Client: The target is the MobA-like NTP transferase domain-containing protein from Comamonadaceae.

Target sequence: MILLPTVIVLAAGKGERFIASGAHEDKLNADLCGRRVRDHVLAAVHASGLPFHTVEREHIQHLANPGMADSIACGIQATLSAKGWLILPADLPLIQPQTLHKVAEALAAHSIVVPYYRGKKGHPVGFQASFKDALVQLRGDEGARSVVAAHTYLALEVEDQGVVCDVDTLELLEEARAHMQNPHFQLGRTR

Starting minibinder: MSEEEKKELLEEVIKIVLEKAIKYAKEGDEERAKRFLRRYIWLKEEGISPFWWIGNFLPFMVED

Consultant: All structures and binding outcomes here are computed, not measured.

Client: What does R35Y do to the starting binder?

Consultant: The predicted effect is strongly negative. Binder R35 lies against target G49 and H101, while the tyrosine variant has no reliable placement. A rigid ring may fit there less easily than a flexible chain.

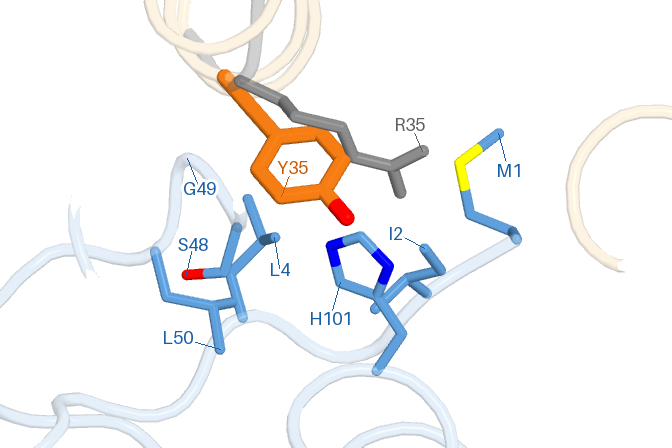
R35Y near target G49 and H101, with the old side chain gray, the new one orange and target residues blue. These views use one predicted model apiece and draw its polar contacts as dashes; the text goes by what most predictions agree on, which may be fewer bonds.

Client: And R38K with F60W?

Consultant: The pair comes out far behind in the prediction. Binder R38 hydrogen-bonds to the backbone of target G49, and binder F60 rests on target A47, P97, Q98 and H101. The variant's pose is uncertain, and neither swap can be singled out.

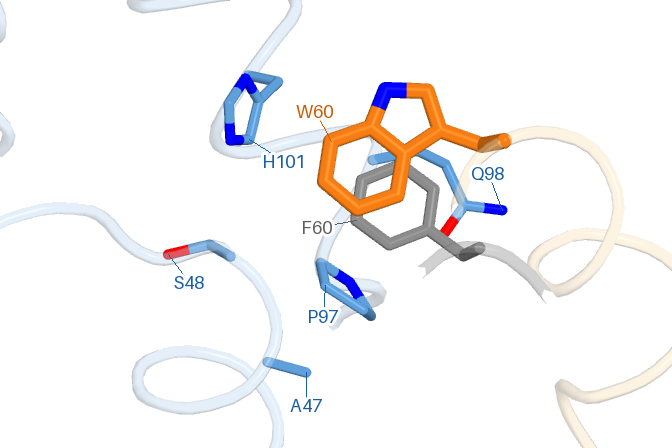
F60W beside target A47, P97, Q98 and H101.

Client: How does W42Y fare?

Consultant: It falls far behind in the prediction. The tryptophan covers target A43 and H46, and no dependable pose emerges with tyrosine. Its smaller ring and polar hydroxyl may suit that patch poorly.

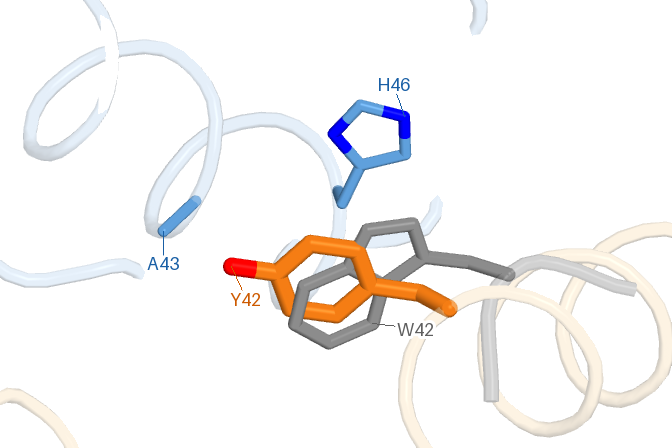
W42Y beside target A43 and H46.

Client: What about F60Y plus M61L?

Consultant: The predicted effect is negative. Both original side chains touch target A47. The swaps add a hydroxyl and a branched chain there, but without a trustworthy pose the cause stays open.

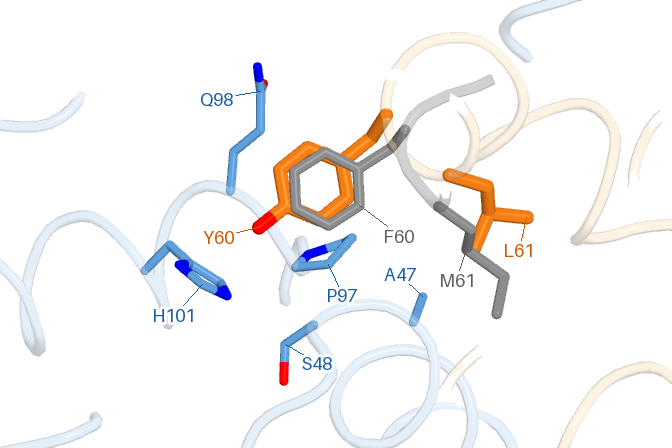
F60Y and M61L near target A47, P97 and H101.

Client: What happens with P50E?

Consultant: It comes out ahead in the prediction and becomes the running best. Proline only grazes target R35, whereas glutamate forms a salt bridge with it, a plausible source of the gain. Binder W42 also picks up target A47.

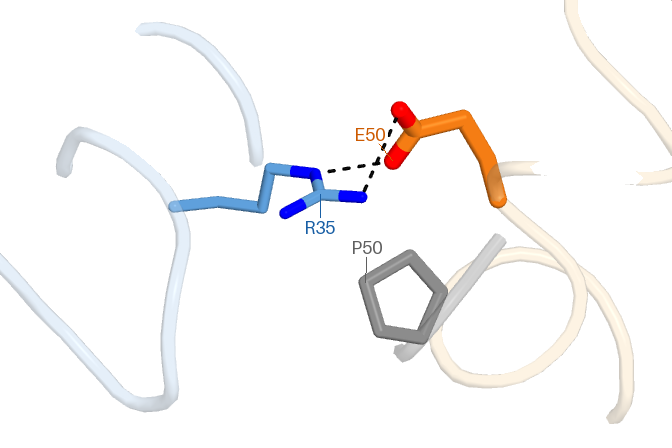
P50E beside target R35.

Client: Suppose we add R38P, W53F, N56S and M61K.

Consultant: The predicted effect is heavily negative, and the pose is unresolved. Proline cannot make binder R38's hydrogen bond and may disrupt the helix. The swaps also alter binder W53, which lies on target R35 and H40, and binder M61, on target A47, so blame is unclear. Binder N56 has no stable contact to lose.

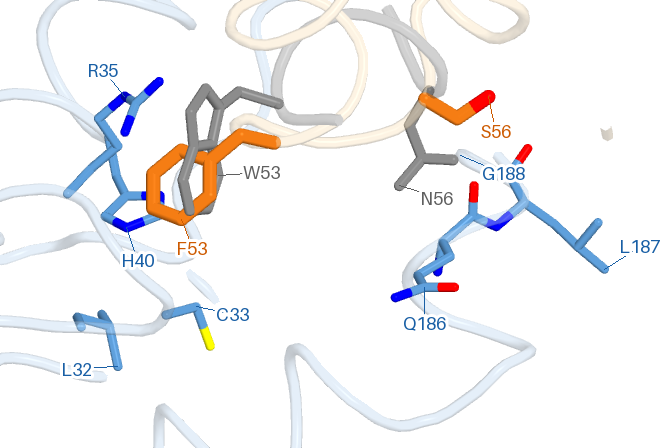
W53F and N56S overlaid on the earlier pose, near target R35 and H40.

Client: And R39E with F60L?

Consultant: This variant lands far behind in the prediction, with no convincing pose. Glutamate cannot donate binder R39's hydrogen bonds to the backbone of target A47 and S48, and leucine removes the ring beside target P97. Either could matter.

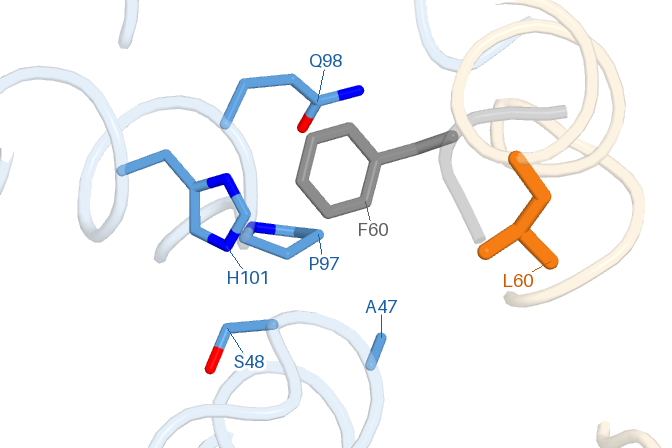
F60L overlaid on the earlier pose, near target A47, P97 and H101.

Client: What does F60R do alone?

Consultant: Its predicted effect is sharply negative. Phenylalanine touches target A47, P97, Q98 and H101, but arginine keeps only Q98. The binder shifts, losing its R39 hydrogen bond to target S48. A charged chain seems a poor substitute for the ring.

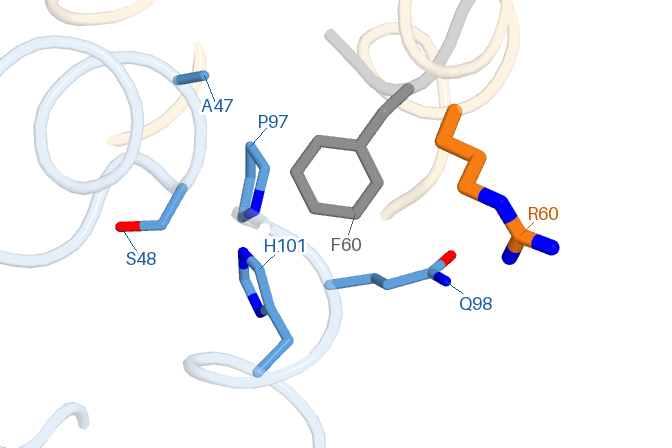
F60R near target A47, P97, Q98 and H101.

Client: How about R39V?

Consultant: The predicted effect is positive, making this the running best. Valine gives up the hydrogen bonds to target A47 and S48 and only skims that stretch, while binder E31 gains one to the backbone of target L4. A small nonpolar residue may let the helix settle better, though the contacts don't fully explain it.

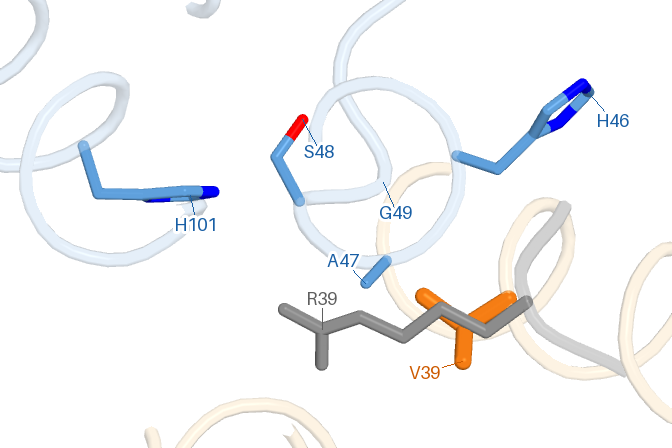
R39V beside target H46, A47, S48 and G49.

Client: What if E31M, R32K, R35M and W42F go in together?

Consultant: They come out ahead in the prediction, and all four join the running best. In a shifted pose, binder M31 loses glutamate's hydrogen bond but stays on target L4. Binder M35 adds L4 to its contacts with target G49 and H101. Binder F42 holds target H46 and A47 but not A43, and binder K32 brushes target I2. Nonpolar packing around L4 may help, but no swap is isolated.

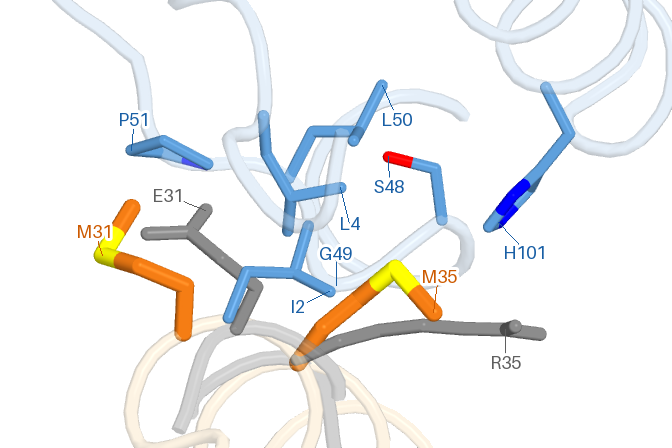
R35M and E31M near target L4, G49 and H101.

Client: Where does F60M leave things?

Consultant: Far behind in the prediction. In the running best, binder F60 meets target Q98, H101 and K102, while methionine reaches only Q98. Hydrophobicity alone seems insufficient without a broad ring.

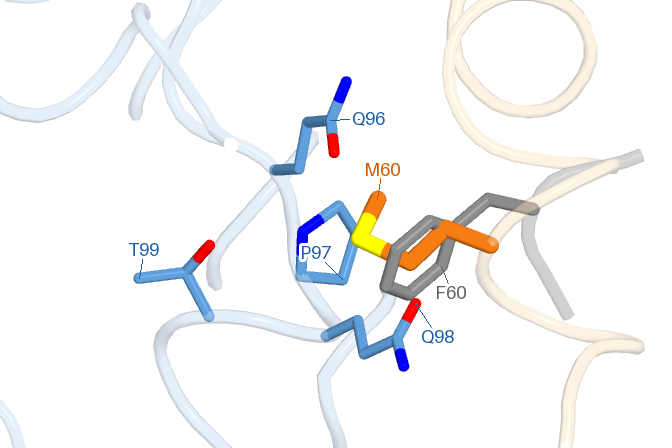
F60M near target P97 and Q98.

Client: And M31E, M35R, V39R and F57K?

Consultant: The predicted effect is strongly negative. Three swaps restore starting residues, and binder R39 regains its hydrogen bonds, but binder R35 misses target L4. Binder F57 sits on target A47, P97 and Q98, where lysine finds no lasting contact. Lost nonpolar packing is a likely cause, though the pose also moves and the swaps can't be separated.

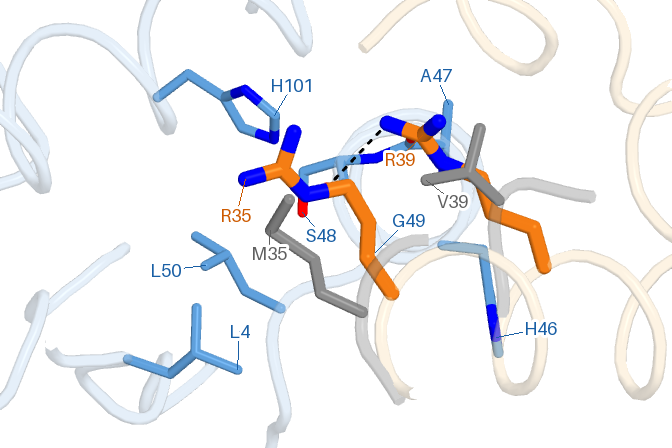
M35R and V39R near target L4, A47, S48 and H101.

Client: What does W52F do?

Consultant: It comes out far behind in the prediction. Here the tryptophan spans target L94, Q96, H179, M180 and P183, whereas phenylalanine merely grazes target R35. The binder moves and its E50 salt bridge breaks, suggesting that the larger ring helps hold the pose.

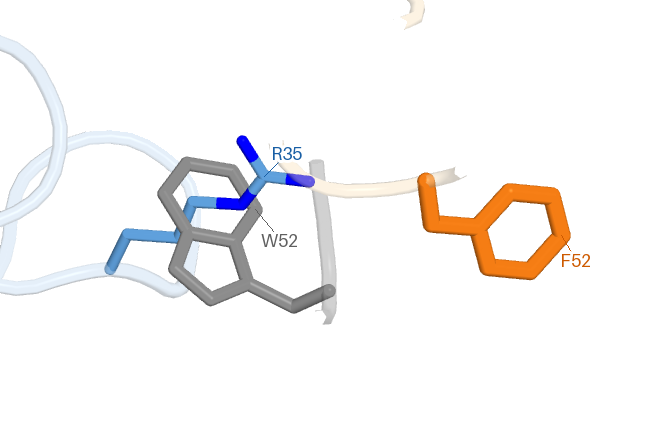
W52F near target R35.

Client: And F42M?

Consultant: The predicted effect is large and negative. Binder F42 lies on target H46 and A47, and the methionine variant cannot be placed reliably. Taken with the tyrosine result, this suggests a need for an aromatic ring without a hydroxyl.

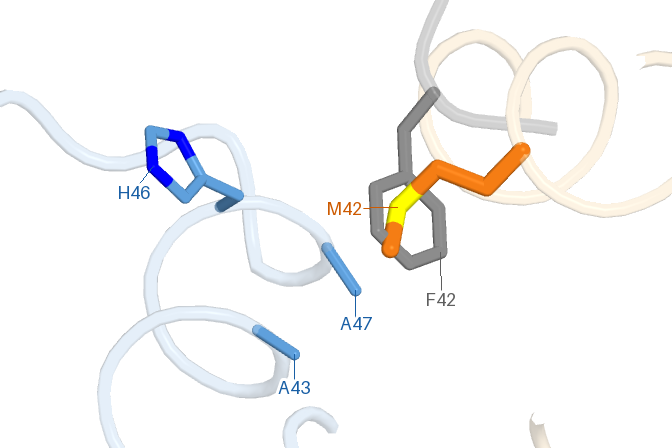
F42M beside target A43, H46 and A47.

Client: How do K34I and F60W fare together?

Consultant: They come out ahead in the prediction and enter the running best. Isoleucine reaches target L4, where lysine has no steady contact. Tryptophan covers target A47, P97, Q98 and H101 and hydrogen-bonds to the A47 backbone, which phenylalanine cannot do. As the pose shifts, binder M31 moves to target A104 and E105, and binder E50 loses its salt bridge. Either swap may drive the gain. The earlier loss with F60W may reflect R38K or the different surrounding sequence.

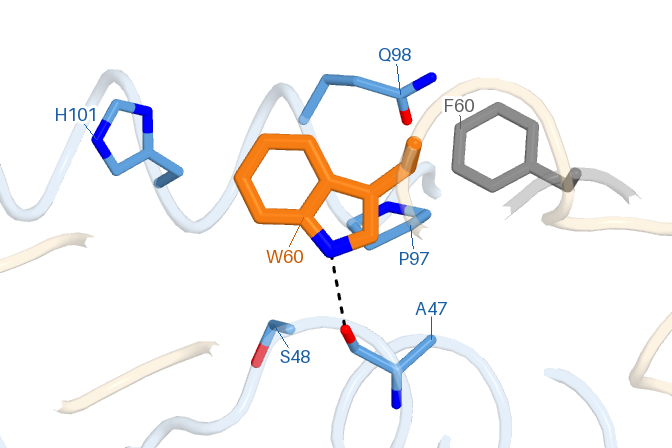
F60W beside target A47, P97, Q98 and H101.

Client: What about M31T, R38Y, V39R and W53D?

Consultant: The predicted effect is heavily negative. Binder T31 trades target A104 and E105 for M1 and L4, and binder Y38 loses the hydrogen bond to target G49. Binder D53 gives up tryptophan's packing on target A43, H46 and A47. It gains a salt bridge with target R35, and binder R39 bonds to the A47 backbone, but these apparently don't compensate.

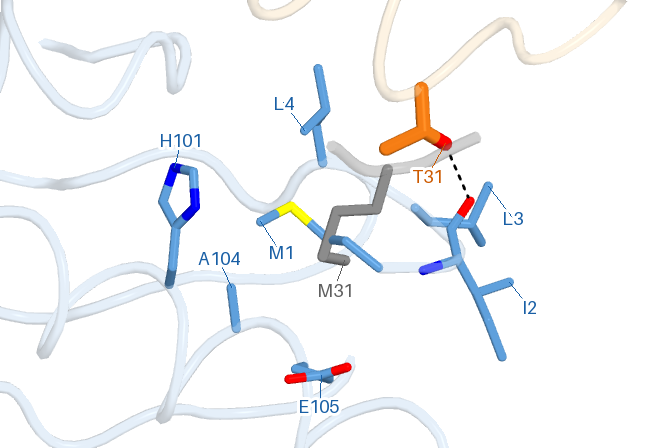
M31T near target M1, L4, A104 and E105.

Client: And E30D with V39T?

Consultant: That variant drops far behind in the prediction. Binder E30 rests on target M1, while the shorter aspartate just brushes target L3. Threonine adds a hydrogen bond to the target A47 backbone, but the pose shifts and binder R38 loses target P51. The contacts don't reveal which swap is responsible.

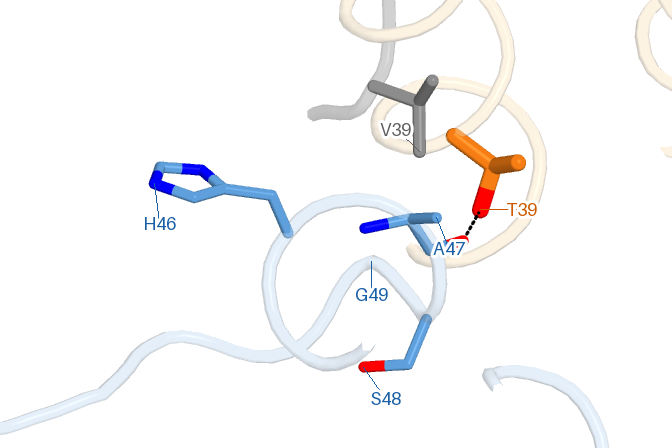
V39T beside target H46, A47, S48 and G49.

Client: Which design is best overall?

Consultant: The one carrying E31M, R32K, K34I, R35M, R39V, W42F, P50E and F60W. It comes out far ahead of the start in the prediction, with a confidently modelled interface.

Final sequence: MSEEEKKELLEEVIKIVLEKAIKYAKEGDEMKAIMFLRVYIFLKEEGISEFWWIGNFLPWMVED

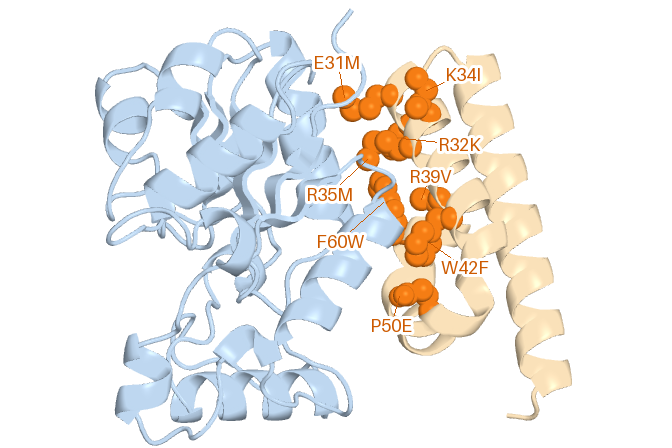
The final complex, with the target pale blue, the binder pale orange and changed side chains as orange spheres.

Client: So what does this target want from a binder?

Consultant: The predictions favor aromatic cover along the target helix carrying A43, H46 and A47, extending to P97 and H101. Binder F42, W53, F57 and W60 supply it, with W60 also bonding to the backbone. Binder W52 ends up against target R35, D39, H40 and A43.

They also favor nonpolar binder residues at 34 and 35 against target L4, and at 31 near target A104, though these arrive in combinations. Binder R38 keeps its hydrogen bond to target G49, and every variant replacing it falls behind, always alongside other swaps. Valine suits binder position 39. Glutamate helps at 50, although its salt bridge does not persist.

The predictions argue against tyrosine at binder position 35, tyrosine or methionine at 42, phenylalanine at 52, and arginine or methionine at 60. Charges at 53 and 57 look unfavorable too, on less direct evidence. Avoid trading broad packing for an extra hydrogen bond or salt bridge.